The target is a T9SS type A sorting domain-containing protein from Aestuariivivens, possibly a single domain of it: MPVEEFILNKTLNIFPNPLRHGNDITVSFGSLITVKASLYSITGKKIFQVNIENQDRKVINLTNLVNGVYMLKIEKGEALVTRKIVIMK

The starting binder is a 116-residue nanobody: EVQLVESGGGLVQAGGSLGLSCSASGLGSNVLYIGWYRQAPGKQREFVARIQDDGSLLYADTVKGRFTISRDNAKNTVYLQMNSLKPEDTAVYYCSSIDIFSRRYWGQGTLVTVSS

Structure prediction before any mutation:
């Protein structure tokens, strides 16, 4: 496992999760980072992608998504980390 | 059950070429990427190349321009064409994939030795 991937996996935090109220989640990296974030359905369909440049966090609006389980992929170069996102409004 | 089986490793002279294959089975539509890593003696496993779920390709800087990754969907096989080989390319090469649930899969590896 690359050192960068290990650090990203340890510092990545997503809240609220589950998303029970409101429409926004925050993806926090703990320090300034440049990454690509992609959200997938549990069937593997890519829903959206966003570039995050030199930020320690990103607010992502999920208004148009139904309740369910989604997977968020974070890429930094060759490093790849995924996280489960649950929408339960 | 996901299975990844590498083949094509062997001994090759510096400057030469070698093609590796990874036969994949049990991969579902939820695969994020499939690709190649390598581990030289006494070193950590390092990324070589991958094919993303959208078909985009990514290469390590150390192999860019010399290695080509490709896929034959009909045969469920991923290839790594290695050209202009150098002694520092000597390593065990592993096929690997990860799915959207963060499950990572590895093959058993195939040894490539590049002699000077």
């Amino acid at each position: 496992m690359p050192v960068e991937e290990f650090i990203l996996n340890k510092t990545l935090n997503i809240f609220p999760n589950p998303l029970r109220h409101g429409n926004d989640i925050t993806v926090s990296f703990g320090s300034l980072i440049t990454v690509k974030a992609s959200l997938y359905s549990i069937t593997g369909k890519k829903i959206f992608q966003v570039n995050i440049e030199n930020q320690d966090r990103k607010v992502i609006n999920l208004t148009n998504l139904v309740n369910g389980v989604y997977m968020l992929k974070i890429e930094k170069g060759e490093a790849l980390v995924t996280r489960k996102i649950v929408i339960m409004k | 059950e996901v299975q990844l089986v590498e083949s094509g490793g062997g001994l090759v002279q510096a400057g030469g070429s070698l093609g590796l294959s990874c036969s994949a089975s049990g991969l579902g539509s939820n695969v994020l990427y499939i690709g190649w890593y390598r581990q030289a003696p006494g070193k950590q496993r390092e990324f070589v190349a991958r094919i993303q779920d959208d078909g985009s390709l990514l290469y390590a800087d150390t192999v860019k321009g010399r290695f080509t990754i490709s896929r034959d969907n009909a045969k469920n096989t991923v290839y790594l064409q290695m050209n202009s080989l150098k002694p520092e390319d000597t390593a065990v090469y592993y096929c690997s994939s990860i799915d959207i649930f963060s499950r990572r899969y590895w093959g058993q590896g195939t040894l490539v030795t590049v002699s000077s």

The site lies on the target's strands and neighbouring loops, where the hydrophobic Tyr40, Ile42, Met71 and Leu80 mix with the charged Lys46, Lys73, Glu75 and Glu78. The nanobody meets it with all three CDRs and framework Phe47. Numbering is sequential along each chain, without an antibody scheme, and every mutation is in the nanobody. All structures and binding effects here come from computation rather than measurement.

Is the Val31Thr+Asp99Asn variant predicted to be a better binder than the starting design?

Yes, and it becomes the current lead. Neither position 31 in CDR1 nor 99 in CDR3 touches the target steadily, before or after. The binder's Tyr33 gains hydrogen bonds to target Lys73 and Glu75, so the benefit may be indirect.

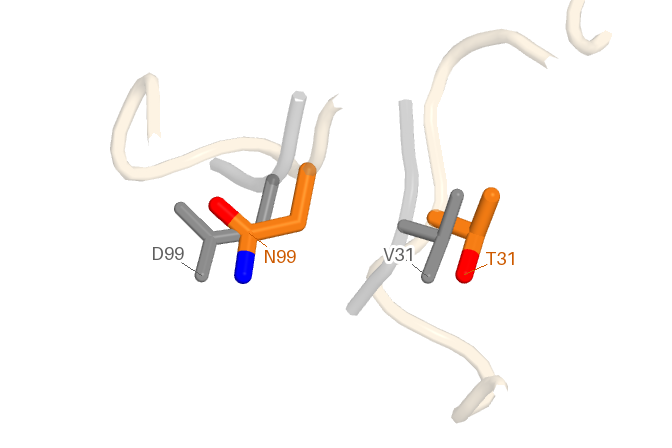
Val31Thr+Asp99Asn, with old side chains gray and new ones orange; target residues, blue in the close-ups, are too distant to appear here. Throughout, dashed lines are the polar contacts of just the one model drawn; only those that persist from model to model count as bonds in the text.

How does the Ser29Gly+Gln52Leu variant bind compared with the current lead?

It is predicted to bind more weakly, with no reliable docking. Glycine removes the CDR1 hydroxyl that hydrogen-bonds to the backbone of target Thr43, while leucine puts a nonpolar CDR2 side chain where glutamine grazes target Glu75. Either could be responsible.

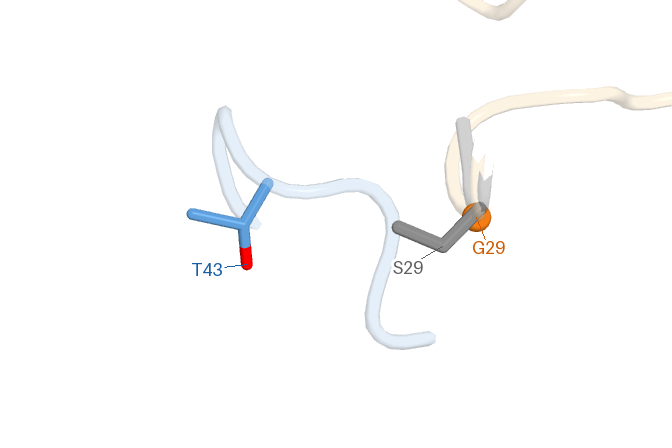
Ser29Gly beside target Thr43.

Does Ile34Val+Gln52Asn strengthen or weaken the complex?

It greatly strengthens the modelled complex, and both mutations join the current lead. The contacts do not explain why. Position 34 in CDR1 stays off the target, the shorter Asn52 only brushes target Glu75 as glutamine does, and the binder's Tyr33 loses its hydrogen bonds.

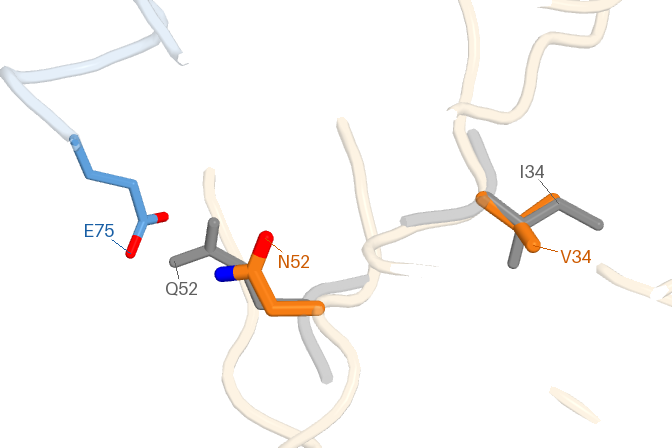
Gln52Asn and Ile34Val, with target Glu75.

Does the Asn52Arg+Ser102Ala variant show enhanced affinity over the current lead?

No, predicted affinity is sharply diminished. Arg52 forms a salt bridge with target Glu75, and the binder's Asp53 gains one with target Lys46. In CDR3, however, alanine cannot keep serine's hydrogen bond to target Thr82. That loss, or the cost of accommodating arginine, may outweigh the new charge pairs.

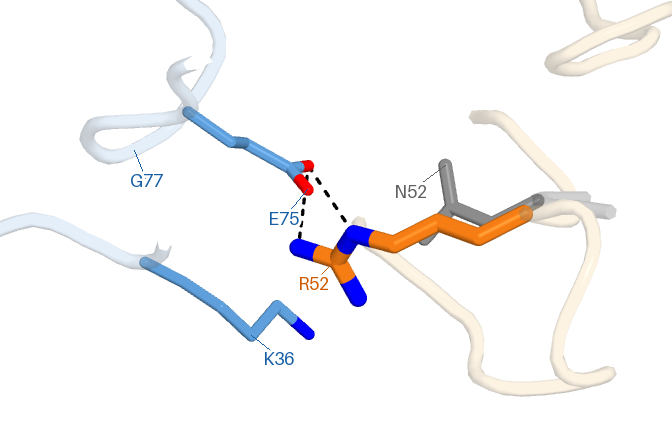
Asn52Arg with target Lys36, Glu75 and Gly77.

If Arg50Ser+Ser102Gln were made, would binding suffer?

Yes, predicted binding would suffer badly. Arg50 in CDR2 forms a salt bridge with target Glu75, lies against target Glu78 and hydrogen-bonds to its backbone. Serine does none of this. Gln102 reaches the backbone of target Leu80 and Thr82, and the binder's Asn52 bonds to Glu75, but these gains apparently fail to compensate.

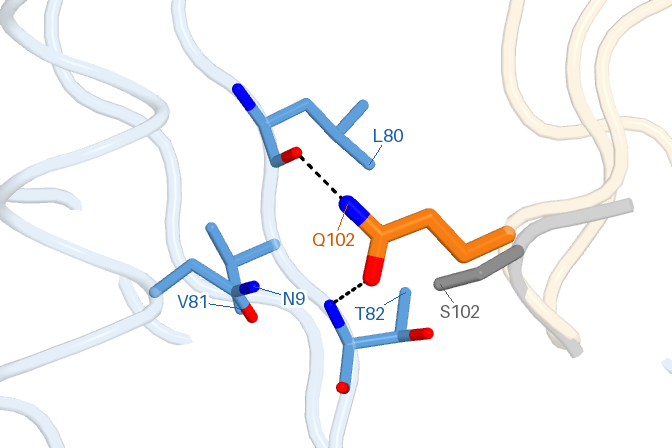
Ser102Gln with target Asn9, Leu80, Val81 and Thr82.

Is the Asn99Asp+Arg104His variant predicted to be the better binder?

No, it is predicted to be worse. Neither CDR3 position holds a steady contact in either form, so the contacts offer no reason. Both mutations shift the loop's charge in the negative direction, which might matter against a site with several glutamates.

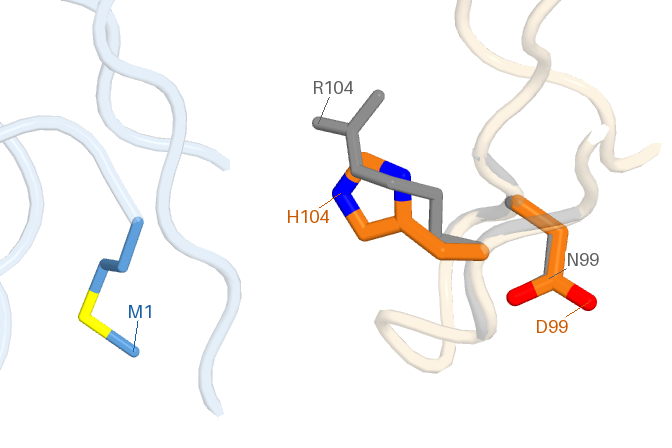
Asn99Asp+Arg104His with target Met1.

How does the Tyr33Trp variant compare with the current lead in binding?

It is expected to bind more weakly. Tyrosine in CDR1 rests against target Leu80, whereas tryptophan scarcely reaches it. The larger ring probably cannot settle into the same position.

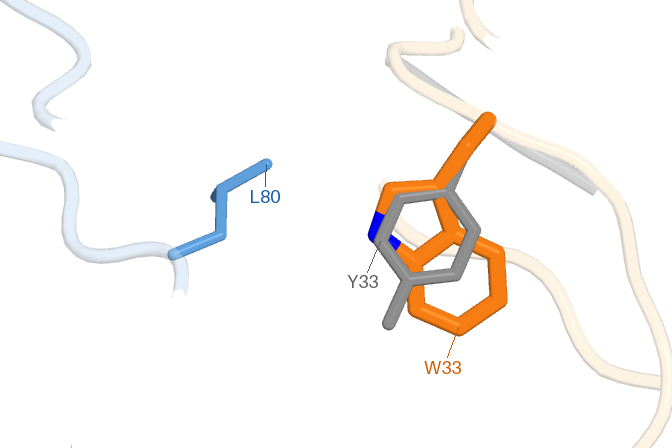
Tyr33Trp beside target Leu80.

Does Arg50Thr+Asn52Arg make the complex stronger or weaker?

Much weaker, by prediction. Threonine loses Arg50's hold on target Glu75 and Glu78. Arg52 bonds to the backbone of target Gly77 but sits near the like charge of target Lys36. Although the binder's Tyr33 gains a hydrogen bond to Glu75, an arginine at 52 seems no substitute for one at 50.

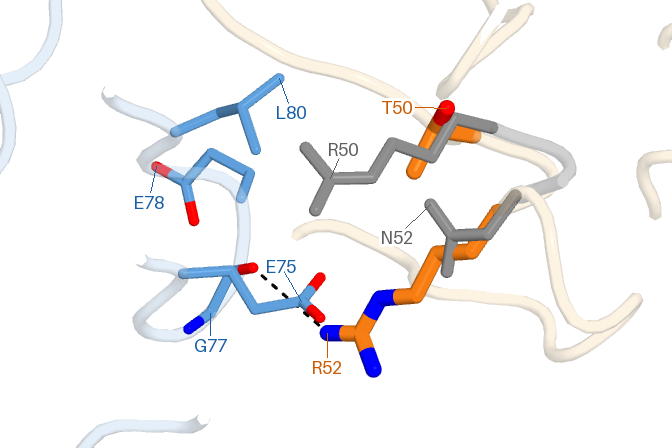
Arg50Thr+Asn52Arg with target Glu75, Gly77, Glu78 and Leu80.

Is affinity enhanced in the Leu58Ile+Ser102Thr variant?

No, computed affinity falls steeply. Ile58 in CDR2 lies against target Glu78 just as leucine does. Thr102 keeps a hydroxyl, yet touches target Thr82 without serine's hydrogen bond. The binder's Leu32 also leaves target Leu80, while its Arg50 and Asn52 gain hydrogen bonds. Branching near the backbone may be awkward at either mutated position.

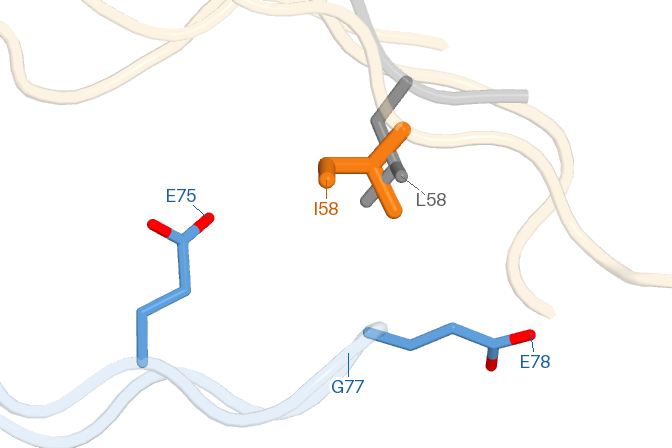
Leu58Ile with target Glu75, Gly77 and Glu78.

Would binding suffer if Val34Ile+Ile98Leu were made?

No, it is predicted to hold steady, and the current lead stays. Position 34 remains out of contact. In CDR3, Ile98 has no steady contact in this lead, and leucine merely grazes target Leu80, which the binder's Leu32 stops touching.

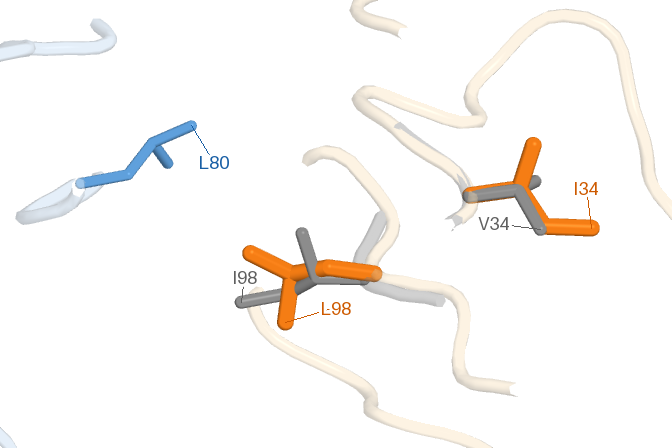
Ile98Leu and Val34Ile, with target Leu80.

Is the Tyr33Phe+Asp54Glu variant predicted to bind better?

No, it is predicted to be far worse. Phe33 lies against target Glu75 and Leu80, and Glu54 in CDR2 turns a glancing contact with target Lys46 into a salt bridge. But the binder's neighbouring Asp53 loses its hydrogen bond and packing with target Tyr40 and its salt bridge with target Lys73. That disruption plausibly costs more than the gains, though either mutation could cause it.

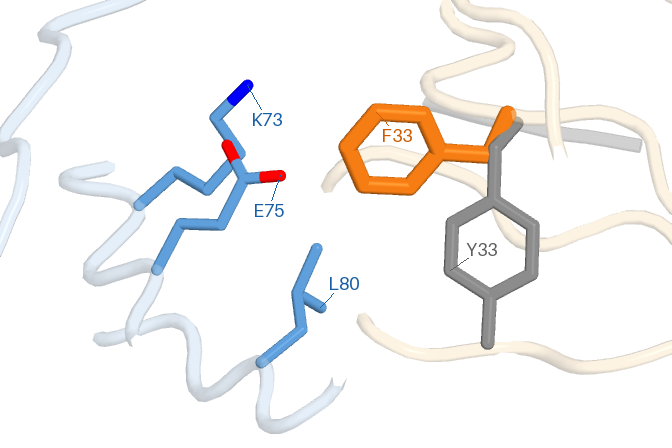
Tyr33Phe with target Lys73, Glu75 and Leu80.

How does the Arg50Gln variant bind relative to the current lead?

Far more weakly in the prediction, which finds no dependable arrangement for the complex. This variant isolates position 50. Glutamine can donate hydrogen bonds, but lacks the charge and reach that arginine appears to need for target Glu75 and Glu78.

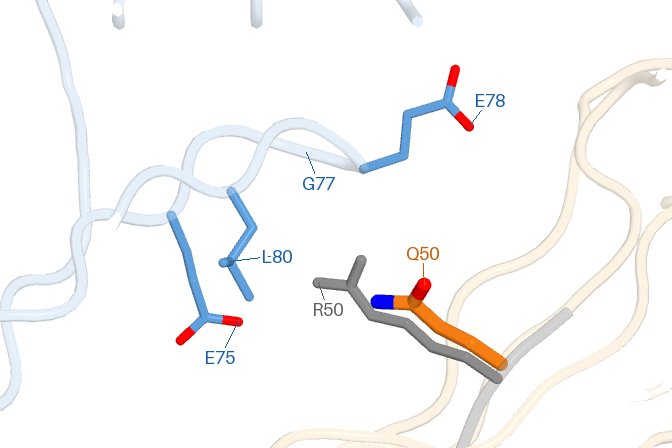
Arg50Gln with target Glu75, Gly77, Glu78 and Leu80.

Does Ile98Leu alone strengthen or weaken the complex?

It is predicted to do neither, and is not kept. Leucine again brushes target Leu80 as the binder's Leu32 loses it. Since the outcome is the same with or without Val34Ile, position 34 seems to matter little, which points to Gln52Asn as the likelier source of the earlier gain.

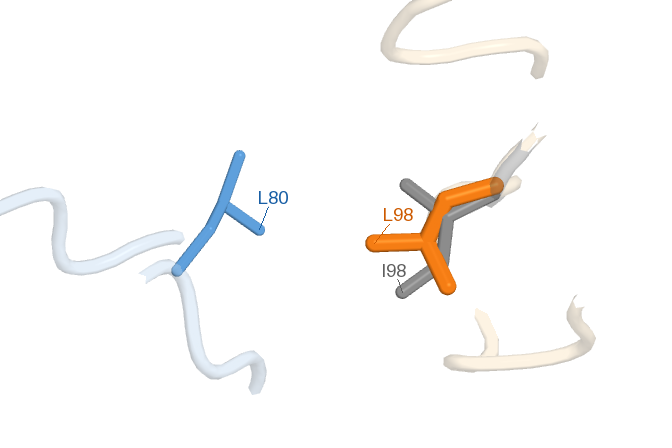
Ile98Leu beside target Leu80.

Does the Asn52Tyr variant have enhanced affinity?

No, expected affinity is greatly diminished, and the binder's placement becomes uncertain. Although asparagine hardly touches target Glu75, there may be little room around it. That would fit the setbacks in variants carrying leucine or arginine here.

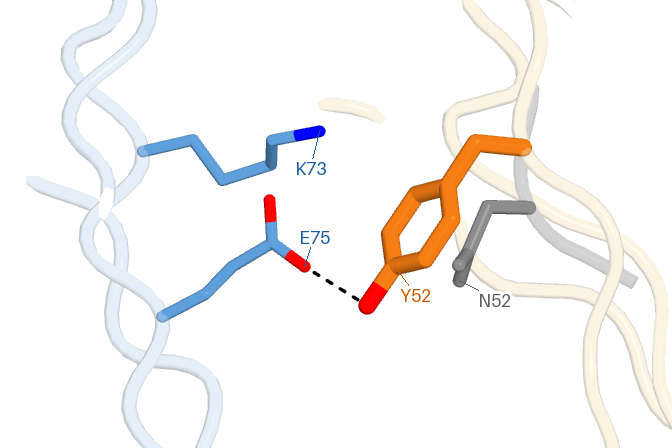
Asn52Tyr with target Lys73 and Glu75.

If Leu58Lys+Ile100Tyr were made, would binding be harmed?

Yes, predicted binding would suffer severely, with no convincing bound structure. Ile100 in CDR3 nestles among target Tyr40, Ile42 and Met71, and its backbone hydrogen-bonds to target Thr82. Tyrosine may be too large for that spot. Lysine might suit target Glu78 in charge but replaces leucine's packing there, so either mutation could be at fault.

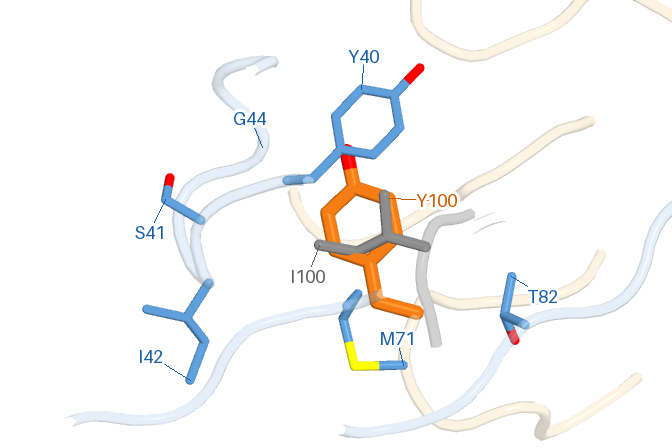
Ile100Tyr with target Tyr40, Ile42, Met71 and Thr82.

Is the Ile98Gly variant predicted to be the better binder here?

Yes, and it becomes the current lead. Neither residue touches the target steadily. The binder's Arg104 gains a salt bridge with target Glu5 and its Arg50 a hydrogen bond to the backbone of target Gly77, though its Leu32 leaves target Leu80. Glycine's small size and flexibility may let CDR3 settle more comfortably.

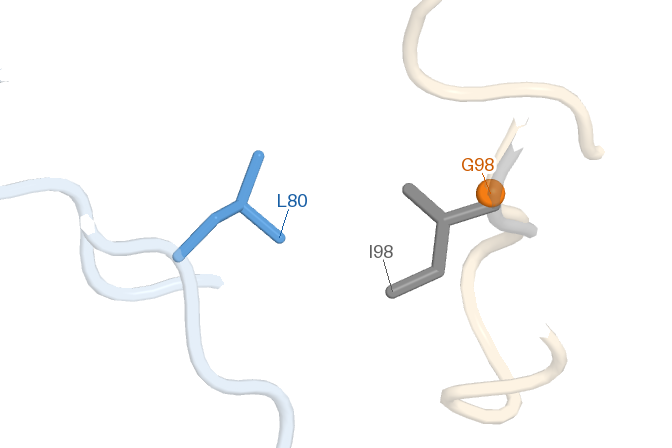
Ile98Gly near target Leu80.

How does the Arg50Glu+Arg104Phe variant bind next to the current lead?

It is predicted to bind far more weakly and cannot be placed with confidence. The mutations remove the arginines that pair with target Glu75 and Glu5. Glu50 also brings negative charge toward target Glu75 and Glu78, where repulsion is likely.

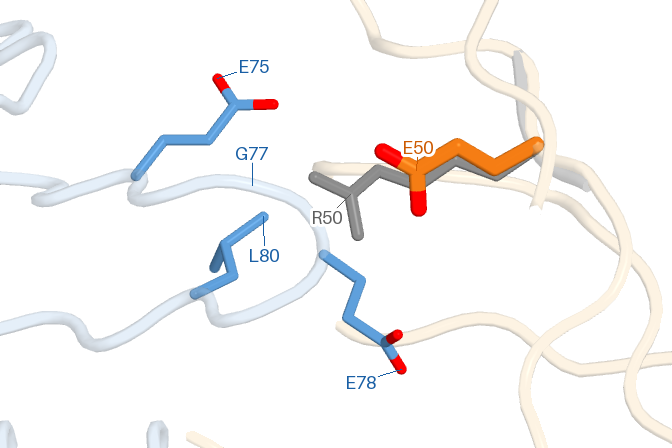
Arg50Glu, laid onto the earlier design's pose, with target Glu75, Gly77, Glu78 and Leu80.

Does Asp54His strengthen the complex or weaken it?

It weakens the modelled complex greatly. In the current lead, Asp54 forms salt bridges with target Lys36 and Lys46, while histidine only leans against Lys46. This positive patch appears to call for a negative partner.

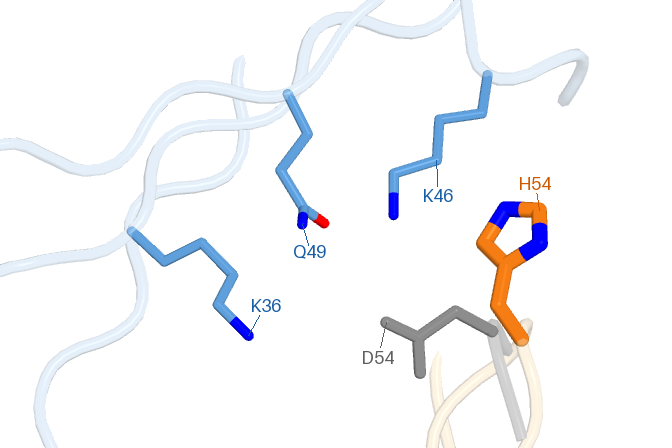
Asp54His with target Lys36, Lys46 and Gln49.

Does the Leu32Phe variant show enhanced affinity over the current lead?

No, predicted affinity is diminished. Phenylalanine keeps leucine's CDR1 contacts with target Tyr40 and Lys73 and also reaches target Thr82, but the binder's Ile100 loses its backbone hydrogen bond to that threonine. The ring may crowd CDR3 aside.

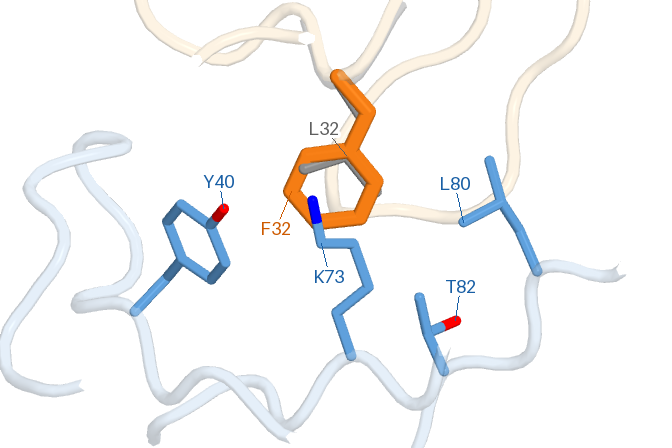
Leu32Phe with target Tyr40, Lys73, Leu80 and Thr82.

The best design overall carries Val31Thr+Ile34Val+Gln52Asn+Ile98Gly+Asp99Asn. It is predicted to bind far better than the start, with a confidently modelled interface, although none of the mutated residues makes a steady target contact.

Its sequence is: EVQLVESGGGLVQAGGSLGLSCSASGLGSNTLYVGWYRQAPGKQREFVARINDDGSLLYADTVKGRFTISRDNAKNTVYLQMNSLKPEDTAVYYCSSGNIFSRRYWGQGTLVTVSS

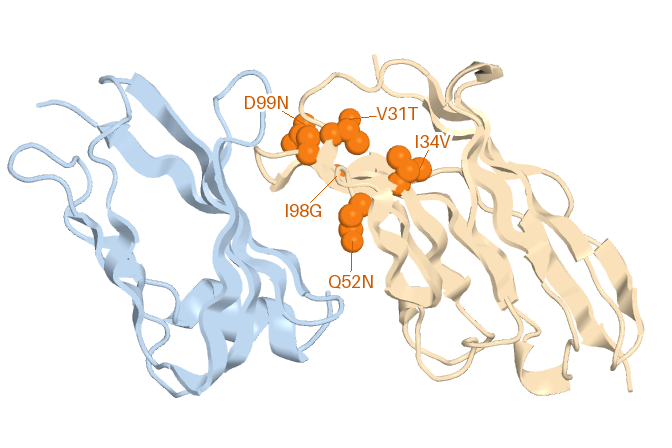
The final complex, with the target pale blue, the binder pale orange and side chains that differ from the start as orange spheres.

What does this target want from a binder?

The predictions favor matched charges in CDR2: Arg50 against target Glu75 and Glu78, Asp53 against target Tyr40 and Lys73, and Asp54 between target Lys36 and Lys46. They favor aliphatic side chains at Leu32 and Ile100 around target Tyr40, with the binder's Phe101 also covering target Ile42 and Met71, and its Phe47 and Leu58 against target Glu78. The binder's Ser29 and Ser102 supply small hydroxyls for target Thr43 and Thr82, and Arg104 reaches target Glu5, though these were only mutated in pairs. Beside the contacts, the predictions prefer a compact asparagine at 52 and glycine at 98.

They disfavor replacing Arg50, removing the charge at 54, and placing larger rings at 32, 33 or 52. An added salt bridge or hydrogen bond is a poor guide by itself, since several variants gain one while losing established contacts and are predicted to bind worse.